The target here is an adaptor protein from an unclassified member of the Nitrospirota, and the chosen site poses a mixed chemical problem. Its helices present three aromatic residues, Tyr28, Phe48 and Trp52, which favor close packing away from water. Set among them are the acids Glu49 and Asp55, with Glu24 on a nearby loop, and these favor polar or positively charged partners. A binder has to satisfy both kinds of surface at once.

The target chain reads: MPTEITTTGTDTGLDARVIVFNCECHTYQQVIALFCQYIPGMTSSKAFELAWEIDHDGEAVVFAGPLKQAEEIAAKLAGGGLRVAVQ

The binder is a nanobody, a single antibody domain that makes contact mainly through three loops, CDR1, CDR2 and CDR3. Its residues are numbered sequentially along the chain shown, not by an antibody scheme.

The starting nanobody reads: QVQLVESGGGLVQAGGSLRLSCAASGYSDEPSRVGWYRQAPGKERELVAGIVLSENILYYADSVKGRFTISRDNAKNTVYLQMNSLKPEDTAVYYCAAKDSEEYRETYWGQGTQVTVSS

Modelled complex:
């Protein structure tokens, strides 16, 4: 018997979360620029607050929304060198 | 061992000014990321001002822009929060928090100083 079953499903609208982790590998200016460039609706003030949260708390949720959009954002942030996960 | 001590809080009338100080000691290097937070009764603690010295970045929450100024005296390893045009809504316990310049170190918090603004 197969040990794995592939299922095709419809996205039911549950939000995915893009999480960025602290790595001390970027400046605040670099992180703010990446967030403002790739996250819809991001402001520099909010981007600073997120960078501050990541720095001090180790991680922050930087986007919540449809899974496909979250995956696209995560890929762009990871392409900028950030440590990123989609959950 | 890192120690942060806030001072300068007190009772002031609306429209008045106070200067808070955050003196730091015990760092292996000078702290490079220092923030002022406040917490009013029944509310979450919020970041009101921050400084990232190595990048010359200053941050102010919208509610305090133009009224509060964060600064540092390098000679005394002290960060200040100048609070002008104070409003009753600014009443809170103010905390400073700093991160050691050494990577992956914890954020350290002071014990807080009360600011009360009467109408």
């Amino acid at each position: 018997m197969p040990t794995e079953i592939t299922t095709t499903g419809t996205d039911t609208g549950l939000d995915a979360r893009v999480i960025v982790f602290n790595c001390e590998c970027h400046t605040y200016q670099q992180v703010i620029a990446l967030f403002c460039q790739y996250i819809p609706g991001m402001t520099s003030s909010k981007a600073f607050e997120l960078a501050w949260e990541i720095d001090h708390d180790g991680e922050a949720v930087v986007f919540a929304g449809p899974l496909k959009q979250a995956e696209e954002i995560a890929a762009k942030l990871a392409g900028g060198g950030l440590r990123v996960a989609v959950q | 061992q890192v120690q942060l001590v806030e001072s300068g809080g007190g009772l002031v009338q609306a429209g008045g000014s106070l200067r808070l100080s955050c003196a730091a000691s015990g760092y292996s290097d000078e702290p490079s990321r220092v923030g002022w937070y406040r917490q009013a009764p029944g509310k979450e603690r919020e970041l009101v001002a921050g400084i990232v010295l190595s990048e010359n970045i200053l941050y102010y929450a919208d509610s305090v822009k133009g009224r509060f100024t964060i600064s540092r005296d390098n000679a005394k390893n002290t960060v200040y929060l100048q609070m002008n045009s104070l409003k009753p809504e600014d009443t809170a316990v103010y905390y400073c928090a700093a991160k050691d310049s050494e990577e992956y170190r914890e954020t350290y918090w002071g014990q807080g100083t009360q600011v009360t603004v009467s109408s």

The outcomes below come from judging the interfaces of predicted structures, so structures and outcomes alike are computed, not measured.

In the starting model, Arg33 in CDR1 packs against the target's Tyr28 and Asp55 and forms a salt bridge with Asp55. Lys99 in CDR3 also forms a salt bridge with Asp55 and hydrogen-bonds to its backbone. From CDR2, the side chain of Glu55 hydrogen-bonds to the backbone of the target's Tyr28 and Gln29, Val52 and Ile57 pack on Phe48, and Tyr59 reaches Phe48 and Glu49. The framework residues Tyr37 and Leu47 meet Trp52. Each round below changes the incumbent, the best design so far.

The first round combines Arg33→Gly in CDR1 with Glu103→Arg in CDR3. Predicted affinity is lower, and the incumbent stays. Arg33 loses its packing and its salt bridge with the target's Asp55, while Gly33 only grazes Trp52. Residue 103 has no steady contact before or after. Glycine has neither side chain nor charge to offer an acid, which probably matters here, though the two substitutions are not separated.

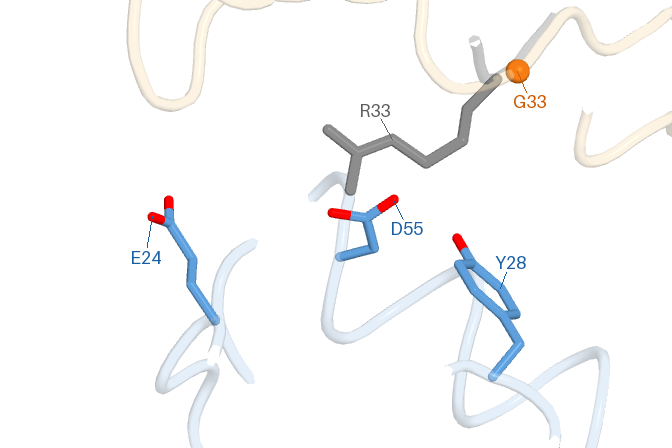
Arg33→Gly in close-up, with the old side chain in gray, the new residue in orange and the target's Glu24, Tyr28 and Asp55 in blue. The close-ups each come from a single predicted structure, whose polar contacts are dashed; some don't hold up in repeat predictions, and the text doesn't count them.

Next come Arg33→Tyr in CDR1, Ile51→Val in CDR2 and Tyr104→Lys in CDR3. Together they are expected to reduce affinity greatly, so none is kept. The model no longer places the nanobody confidently, which leaves no new contacts to interpret. Tyrosine could suit the aromatic patch but cannot supply arginine's positive charge to Asp55. That is a plausible contribution, not a proven cause, since three residues change.

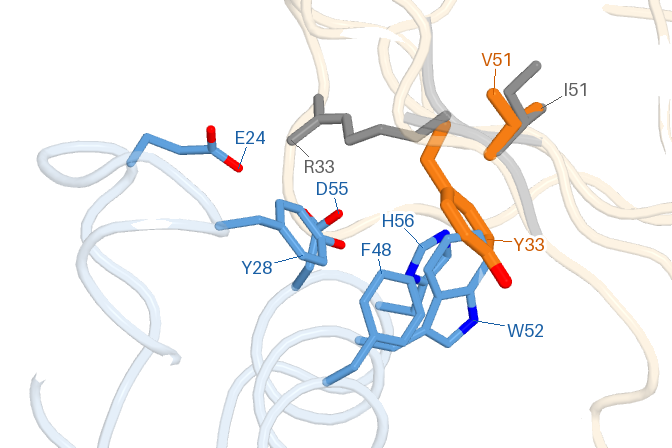
Arg33→Tyr and Ile51→Val, with the variant laid onto the earlier design's pose, near the target's Glu24, Tyr28, Phe48, Trp52, Asp55 and His56.

The following round pairs Val34→Leu in CDR1 with Tyr59→Phe in CDR2. Predicted affinity is essentially unchanged, and the incumbent is retained. Tyr59 packs on the target's Phe48 and Glu49 and hydrogen-bonds to Glu49. Phe59 gives up that hydrogen bond, keeps the packing and adds contact with Ser45. Residue 34 stays at the edge of Trp52 either way. The retained aromatic ring may explain why losing the hydroxyl costs so little.

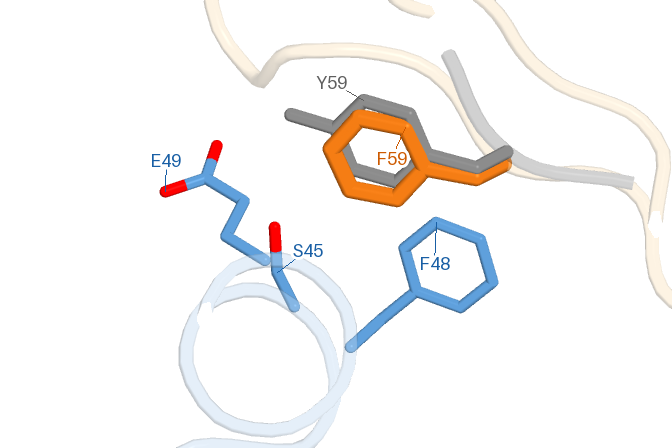
Tyr59→Phe beside the target's Ser45, Phe48 and Glu49.

Now Glu55→Tyr in CDR2 is joined by Lys99→Tyr in CDR3. Predicted affinity is far lower, and neither substitution is carried forward. Before the change, Glu55 holds the backbone of the target's Tyr28 and Gln29, and Lys99 pairs with Asp55. Afterwards the binding pose is uncertain. Both lost side chains are charged and tyrosine is neutral, but this round cannot say which loss matters more.

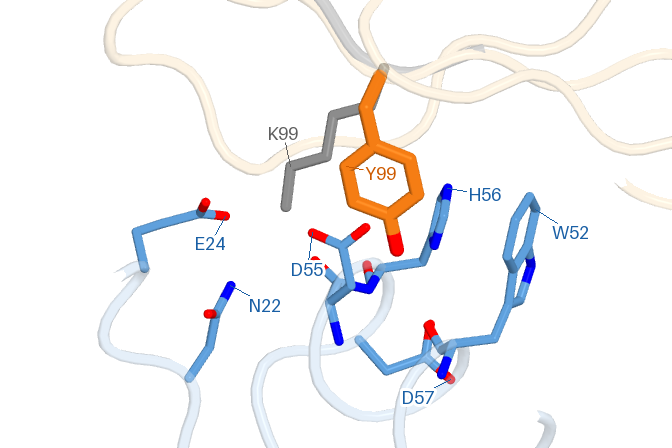
Lys99→Tyr, with the variant laid onto the earlier design's pose, near the target's Asn22, Glu24, Trp52, Asp55, His56 and Asp57.

The next round makes Glu55→Tyr alone. It too is expected to reduce affinity greatly, and the incumbent remains. This isolates position 55: the one substitution is enough to undo the confident pose. In the incumbent, Glu55 also packs on the target's Thr27 and Tyr28. A likely reason for the loss is that tyrosine lacks the carboxylate behind the paired backbone hydrogen bonds.

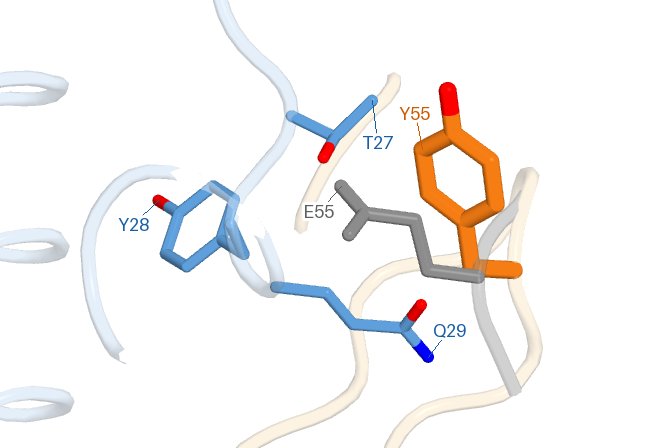
Glu55→Tyr, with the variant laid onto the earlier design's pose, beside the target's Thr27, Tyr28 and Gln29.

Attention moves to Gly50 in CDR2, with Gly50→Ser tested by itself. Predicted affinity is about the same, so the incumbent stays. Gly50 lies at the margin of the target's Trp52, and Ser50 packs on it more fully. Serine is small, which may be why it is tolerated, but the added contact brings no predicted gain.

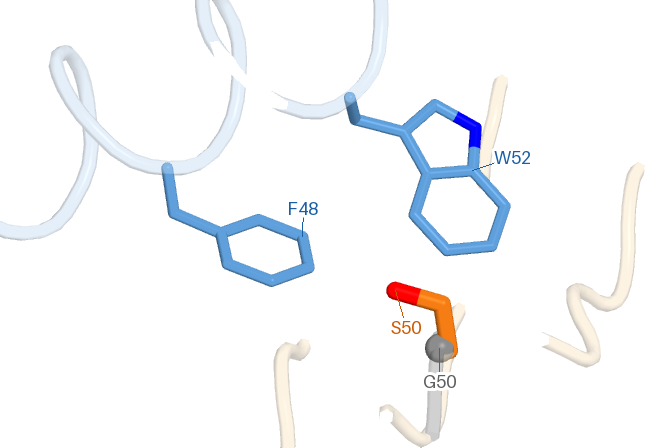
Gly50→Ser near the target's Phe48 and Trp52.

Arg33→His, again in CDR1, is the sole substitution in the next round. Predicted affinity is lower, and arginine is retained. The pose becomes uncertain, so histidine's own contacts cannot be read. Histidine is shorter than arginine and often uncharged near neutral pH, so it is probably a weaker partner for the target's Asp55.

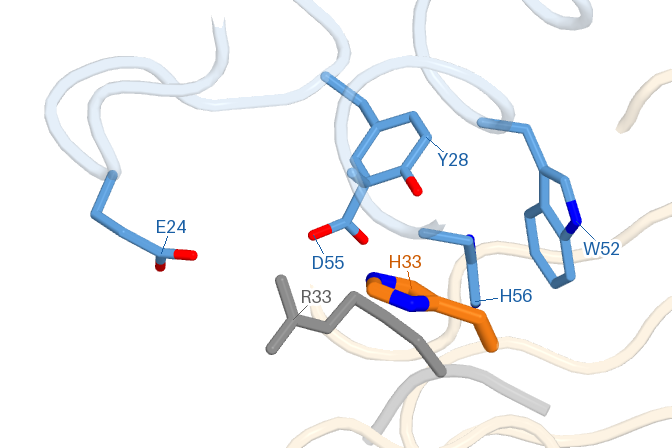
Arg33→His near the target's Glu24, Tyr28, Trp52, Asp55 and His56.

A three-part round follows: Gly35→Tyr in CDR1, with Tyr104→Val and Thr107→Tyr in CDR3. The set is expected to reduce affinity strongly and is not kept. Gly35 originally touches only the edge of the target's Trp52, Tyr104 packs on Glu24, and Thr107 packs on His56. No confident arrangement replaces these contacts. Tyrosine's bulk at position 35 may be hard to fit, but the round does not isolate it.

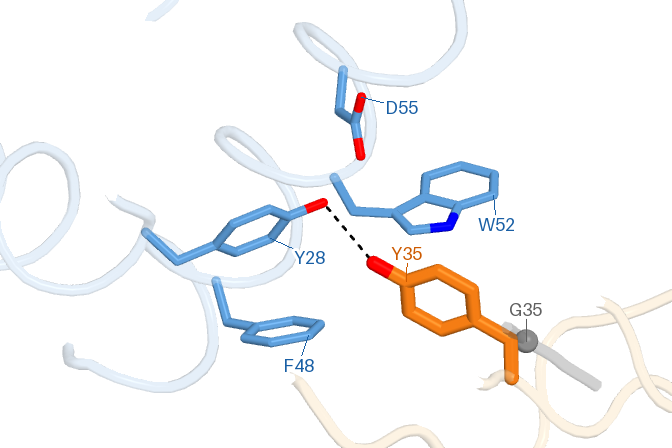
Gly35→Tyr near the target's Tyr28, Phe48, Trp52 and Asp55.

Tyr104→Phe in CDR3 is then tried alone. Predicted affinity is nearly unchanged, and the incumbent holds its place. Tyr104 packs on the target's Glu24, whereas Phe104 makes no steady contact with the target. The contact at this edge of the interface therefore seems dispensable, at least when an aromatic side chain remains.

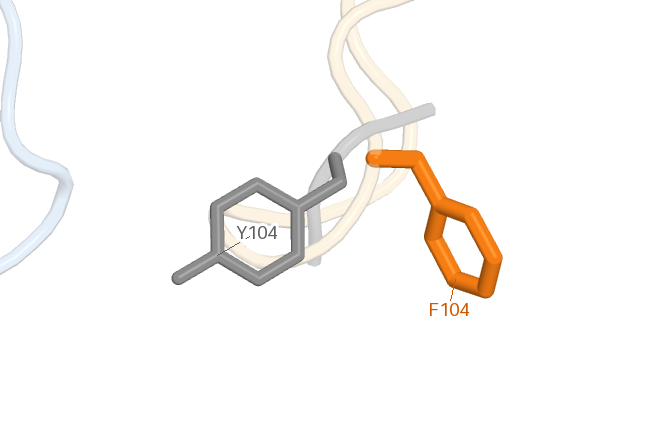
Tyr104→Phe, with the old binder laid onto the new pose; no target residue lies close enough to be drawn.

The next set is Gly35→Asn in CDR1, Glu55→Gln in CDR2 and Glu103→Met in CDR3. Predicted affinity is much lower, and all three are set aside. Gln55 is close to glutamate in size but carries no negative charge, so the charge itself may matter to the hydrogen bonds with the backbone of the target's Tyr28 and Gln29. With Gly35 also altered and the pose uncertain, that remains a suggestion.

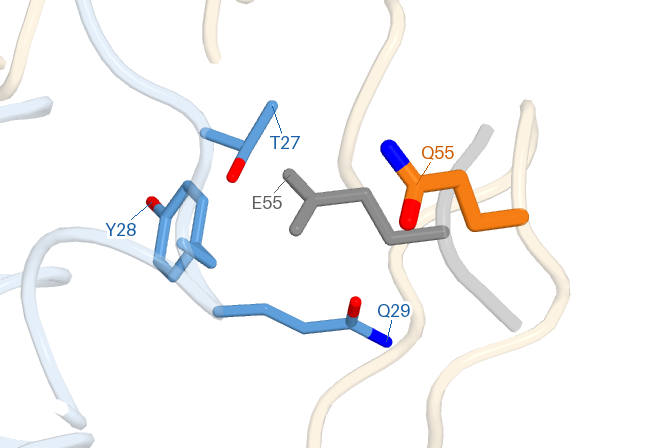
Glu55→Gln, with the variant laid onto the earlier design's pose, beside the target's Thr27, Tyr28 and Gln29.

Val34→Ile in CDR1 and Glu55→Leu in CDR2 make up the following round. They are expected to reduce affinity greatly, and the incumbent stays. Leucine cannot form the hydrogen bonds that Glu55 makes through its side chain, a probable reason for the lost pose. Residue 34 starts with only marginal contact with the target's Trp52, but its share in the result is not separated.

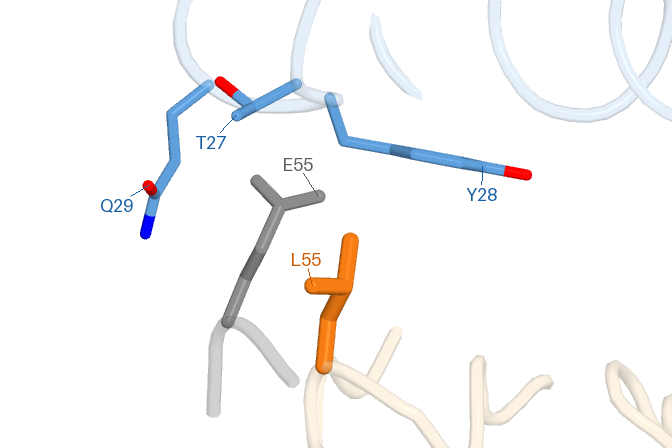
Glu55→Leu beside the target's Thr27, Tyr28 and Gln29.

Another pair brings Val34→Leu in CDR1 together with Gly50→Arg in CDR2. Predicted affinity falls far below the incumbent's, and neither change is kept. Val34→Leu appeared earlier in a pair that left the prediction level, so suspicion rests on Arg50. A long, charged side chain replacing glycine beside the target's Trp52 may be too large for the space, though the new pose is not confident enough to show it.

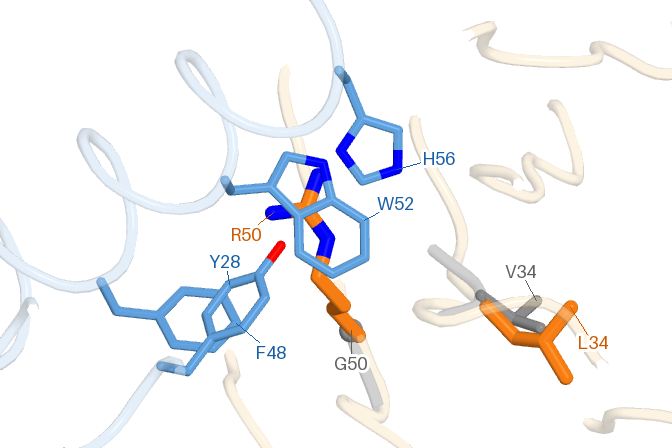
Gly50→Arg and Val34→Leu, with the variant laid onto the earlier design's pose, near the target's Tyr28, Phe48, Trp52 and His56.

Gly50→Arg returns with Val34→Ala in CDR1 and Tyr59→Phe in CDR2. Again predicted affinity is far lower, and the incumbent is unchanged. Tyr59→Phe was also part of that earlier neutral pair, whereas Val34→Ala is new. The repeated loss strengthens the case against arginine at position 50 without proving it, and the uncertain pose offers no contacts to settle the matter.

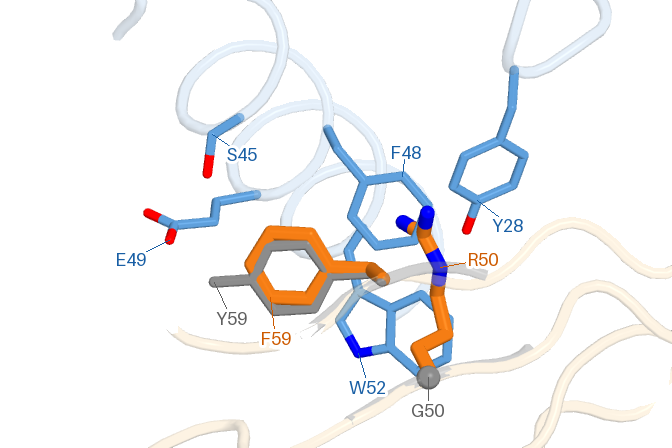
Tyr59→Phe and Gly50→Arg, with the variant laid onto the earlier design's pose, near the target's Tyr28, Ser45, Phe48, Glu49 and Trp52.

The next round makes Ile51→Trp in CDR2 alone. Predicted affinity is higher, and Trp51 is carried forward in a new incumbent. The listed contacts do not explain the gain: both the isoleucine and the tryptophan only skim the target's Trp52. An effect within the nanobody, such as support for the loop, is possible but not shown.

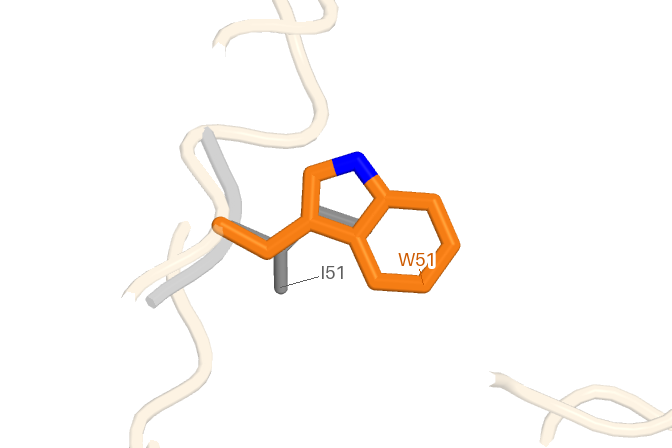
Ile51→Trp in CDR2; no target residue lies close enough to be drawn.

With Trp51 in place, Gly50→Val is tested on its own in CDR2. Predicted affinity is far lower, so Gly50 stays. Val50 packs on the target's Phe48 and Trp52, Leu47 gains packing on Phe48, and Lys99 gains packing on Asp55. More contact thus accompanies a much poorer prediction. Valine's added bulk may impose a strain that a contact list does not reveal.

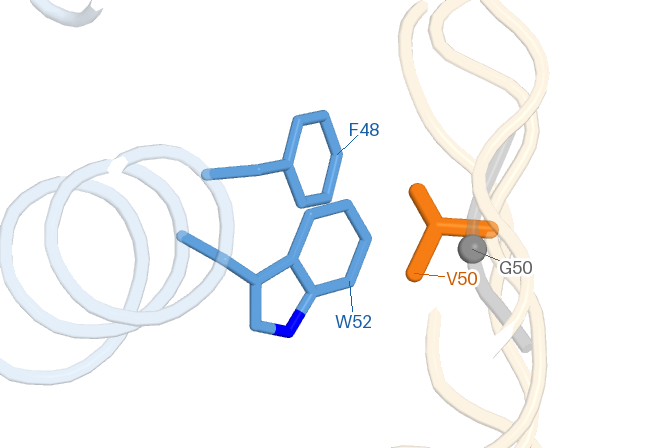
Gly50→Val near the target's Phe48 and Trp52.

Tyr59→Asn in CDR2 is now combined with Glu102→Gly and Thr107→Ile in CDR3. The trio is expected to enhance affinity, and all three join the incumbent. Asn59 exchanges the hydrogen bond to the target's Glu49 for one to Ser45, and it packs on Ser45 and Phe48. Ile107 still packs on His56, while residue 102 has no steady contact in either design. Asparagine's small polar side chain suits a serine neighbor, but the gain belongs to the set.

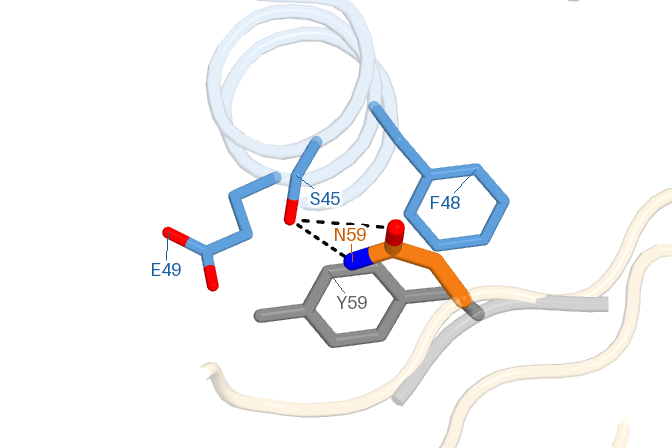
Tyr59→Asn near the target's Ser45, Phe48 and Glu49.

The next round stays within CDR2: Val52→Ile, Asn56→Gly and Asn59→Tyr. Predicted affinity is lower, and the incumbent keeps its valine and both asparagines. Ile52 preserves packing on the target's Tyr28, Phe48 and Trp52, and residue 56 has no steady contact before or after. Tyr59 regains the hydrogen bond to Glu49 but loses the one to Ser45. This fits a preference for Asn59, though the three changes are not separated.

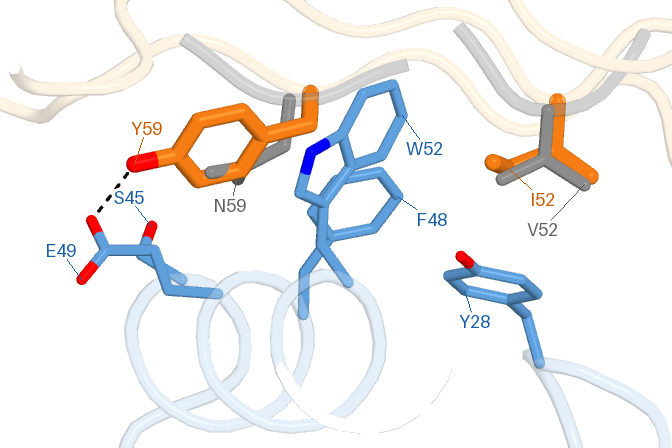
Asn59→Tyr and Val52→Ile near the target's Tyr28, Ser45, Phe48, Glu49 and Trp52.

Ser54→Asp in CDR2 is paired with Arg105→Lys in CDR3. Predicted affinity is higher, and both substitutions are carried forward. Arg105 forms a salt bridge with the target's Glu24 in the previous incumbent; Lys105 packs on Glu24 without a listed salt bridge. Residue 54 makes no steady contact either way. Lysine does keep a positive charge near the acid, but the contacts do not explain the improvement.

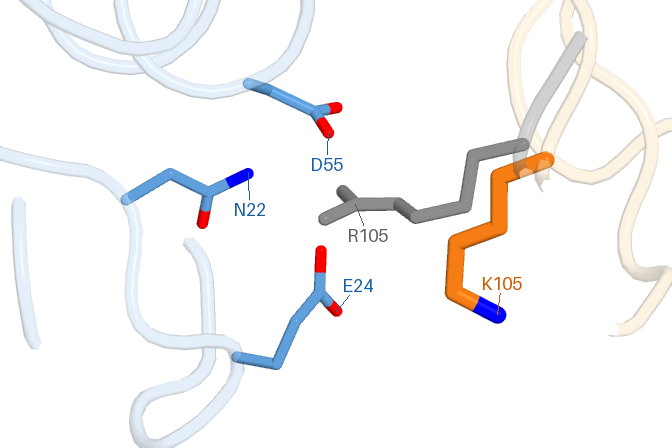
Arg105→Lys near the target's Asn22, Glu24 and Asp55.

The last round combines Arg33→Lys in CDR1 with Glu55→Arg and Ile57→Ala in CDR2. Predicted affinity is far lower, and the incumbent stands. Lys33 keeps a positive charge, but Arg55 reverses the charge at a position that holds the backbone of the target's Tyr28 and Gln29, and Ala57 offers less surface than the isoleucine that packs on Gln29 and Phe48. Any of these could contribute, and the uncertain pose does not distinguish them.

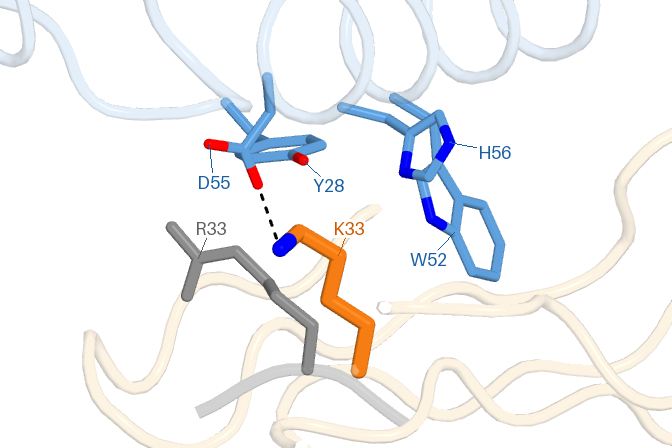
Arg33→Lys near the target's Tyr28, Trp52, Asp55 and His56.

The overall best is therefore the incumbent that entered that round, carrying Ile51→Trp + Ser54→Asp + Tyr59→Asn + Glu102→Gly + Arg105→Lys + Thr107→Ile. Its predicted affinity is far higher than the starting design's, and its modelled pose is confident.

The final nanobody reads: QVQLVESGGGLVQAGGSLRLSCAASGYSDEPSRVGWYRQAPGKERELVAGWVLDENILNYADSVKGRFTISRDNAKNTVYLQMNSLKPEDTAVYYCAAKDSGEYKEIYWGQGTQVTVSS

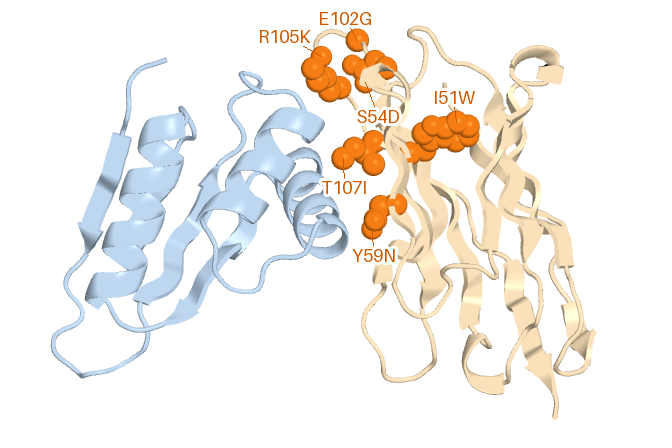
The whole final complex, with the target in pale blue, the binder in pale orange and the side chains that differ from the start as orange spheres.

For this target, the predictions favor a nanobody that answers the acids and the aromatic patch together. Position 33 favors arginine, which pairs with the target's Asp55 while packing on its aromatic neighbors; histidine alone does worse, and glycine, tyrosine and lysine appear only in losing combinations. Position 55 most clearly favors glutamate. Tyrosine alone brings a large predicted loss, and glutamine, leucine and arginine all occur in sets that fare as badly. Lys99 offers a second positive charge to Asp55, but its replacement is never tested alone.

Around Phe48 and Trp52, the predictions favor modest hydrophobic side chains at positions 52 and 57, with the framework's Tyr37 and Leu47 alongside. Position 50 should stay small: glycine and serine are predicted to perform alike, valine does much worse, and arginine features in two poor combinations. Tryptophan is favored at position 51, for reasons the contacts leave open. Asparagine at position 59 and isoleucine at 107 belong to a favorable set, as does lysine at 105 with aspartate at 54, so their separate merits remain unsettled. Above all, the predictions advise against giving up the charged anchors or crowding position 50 merely to gain contact.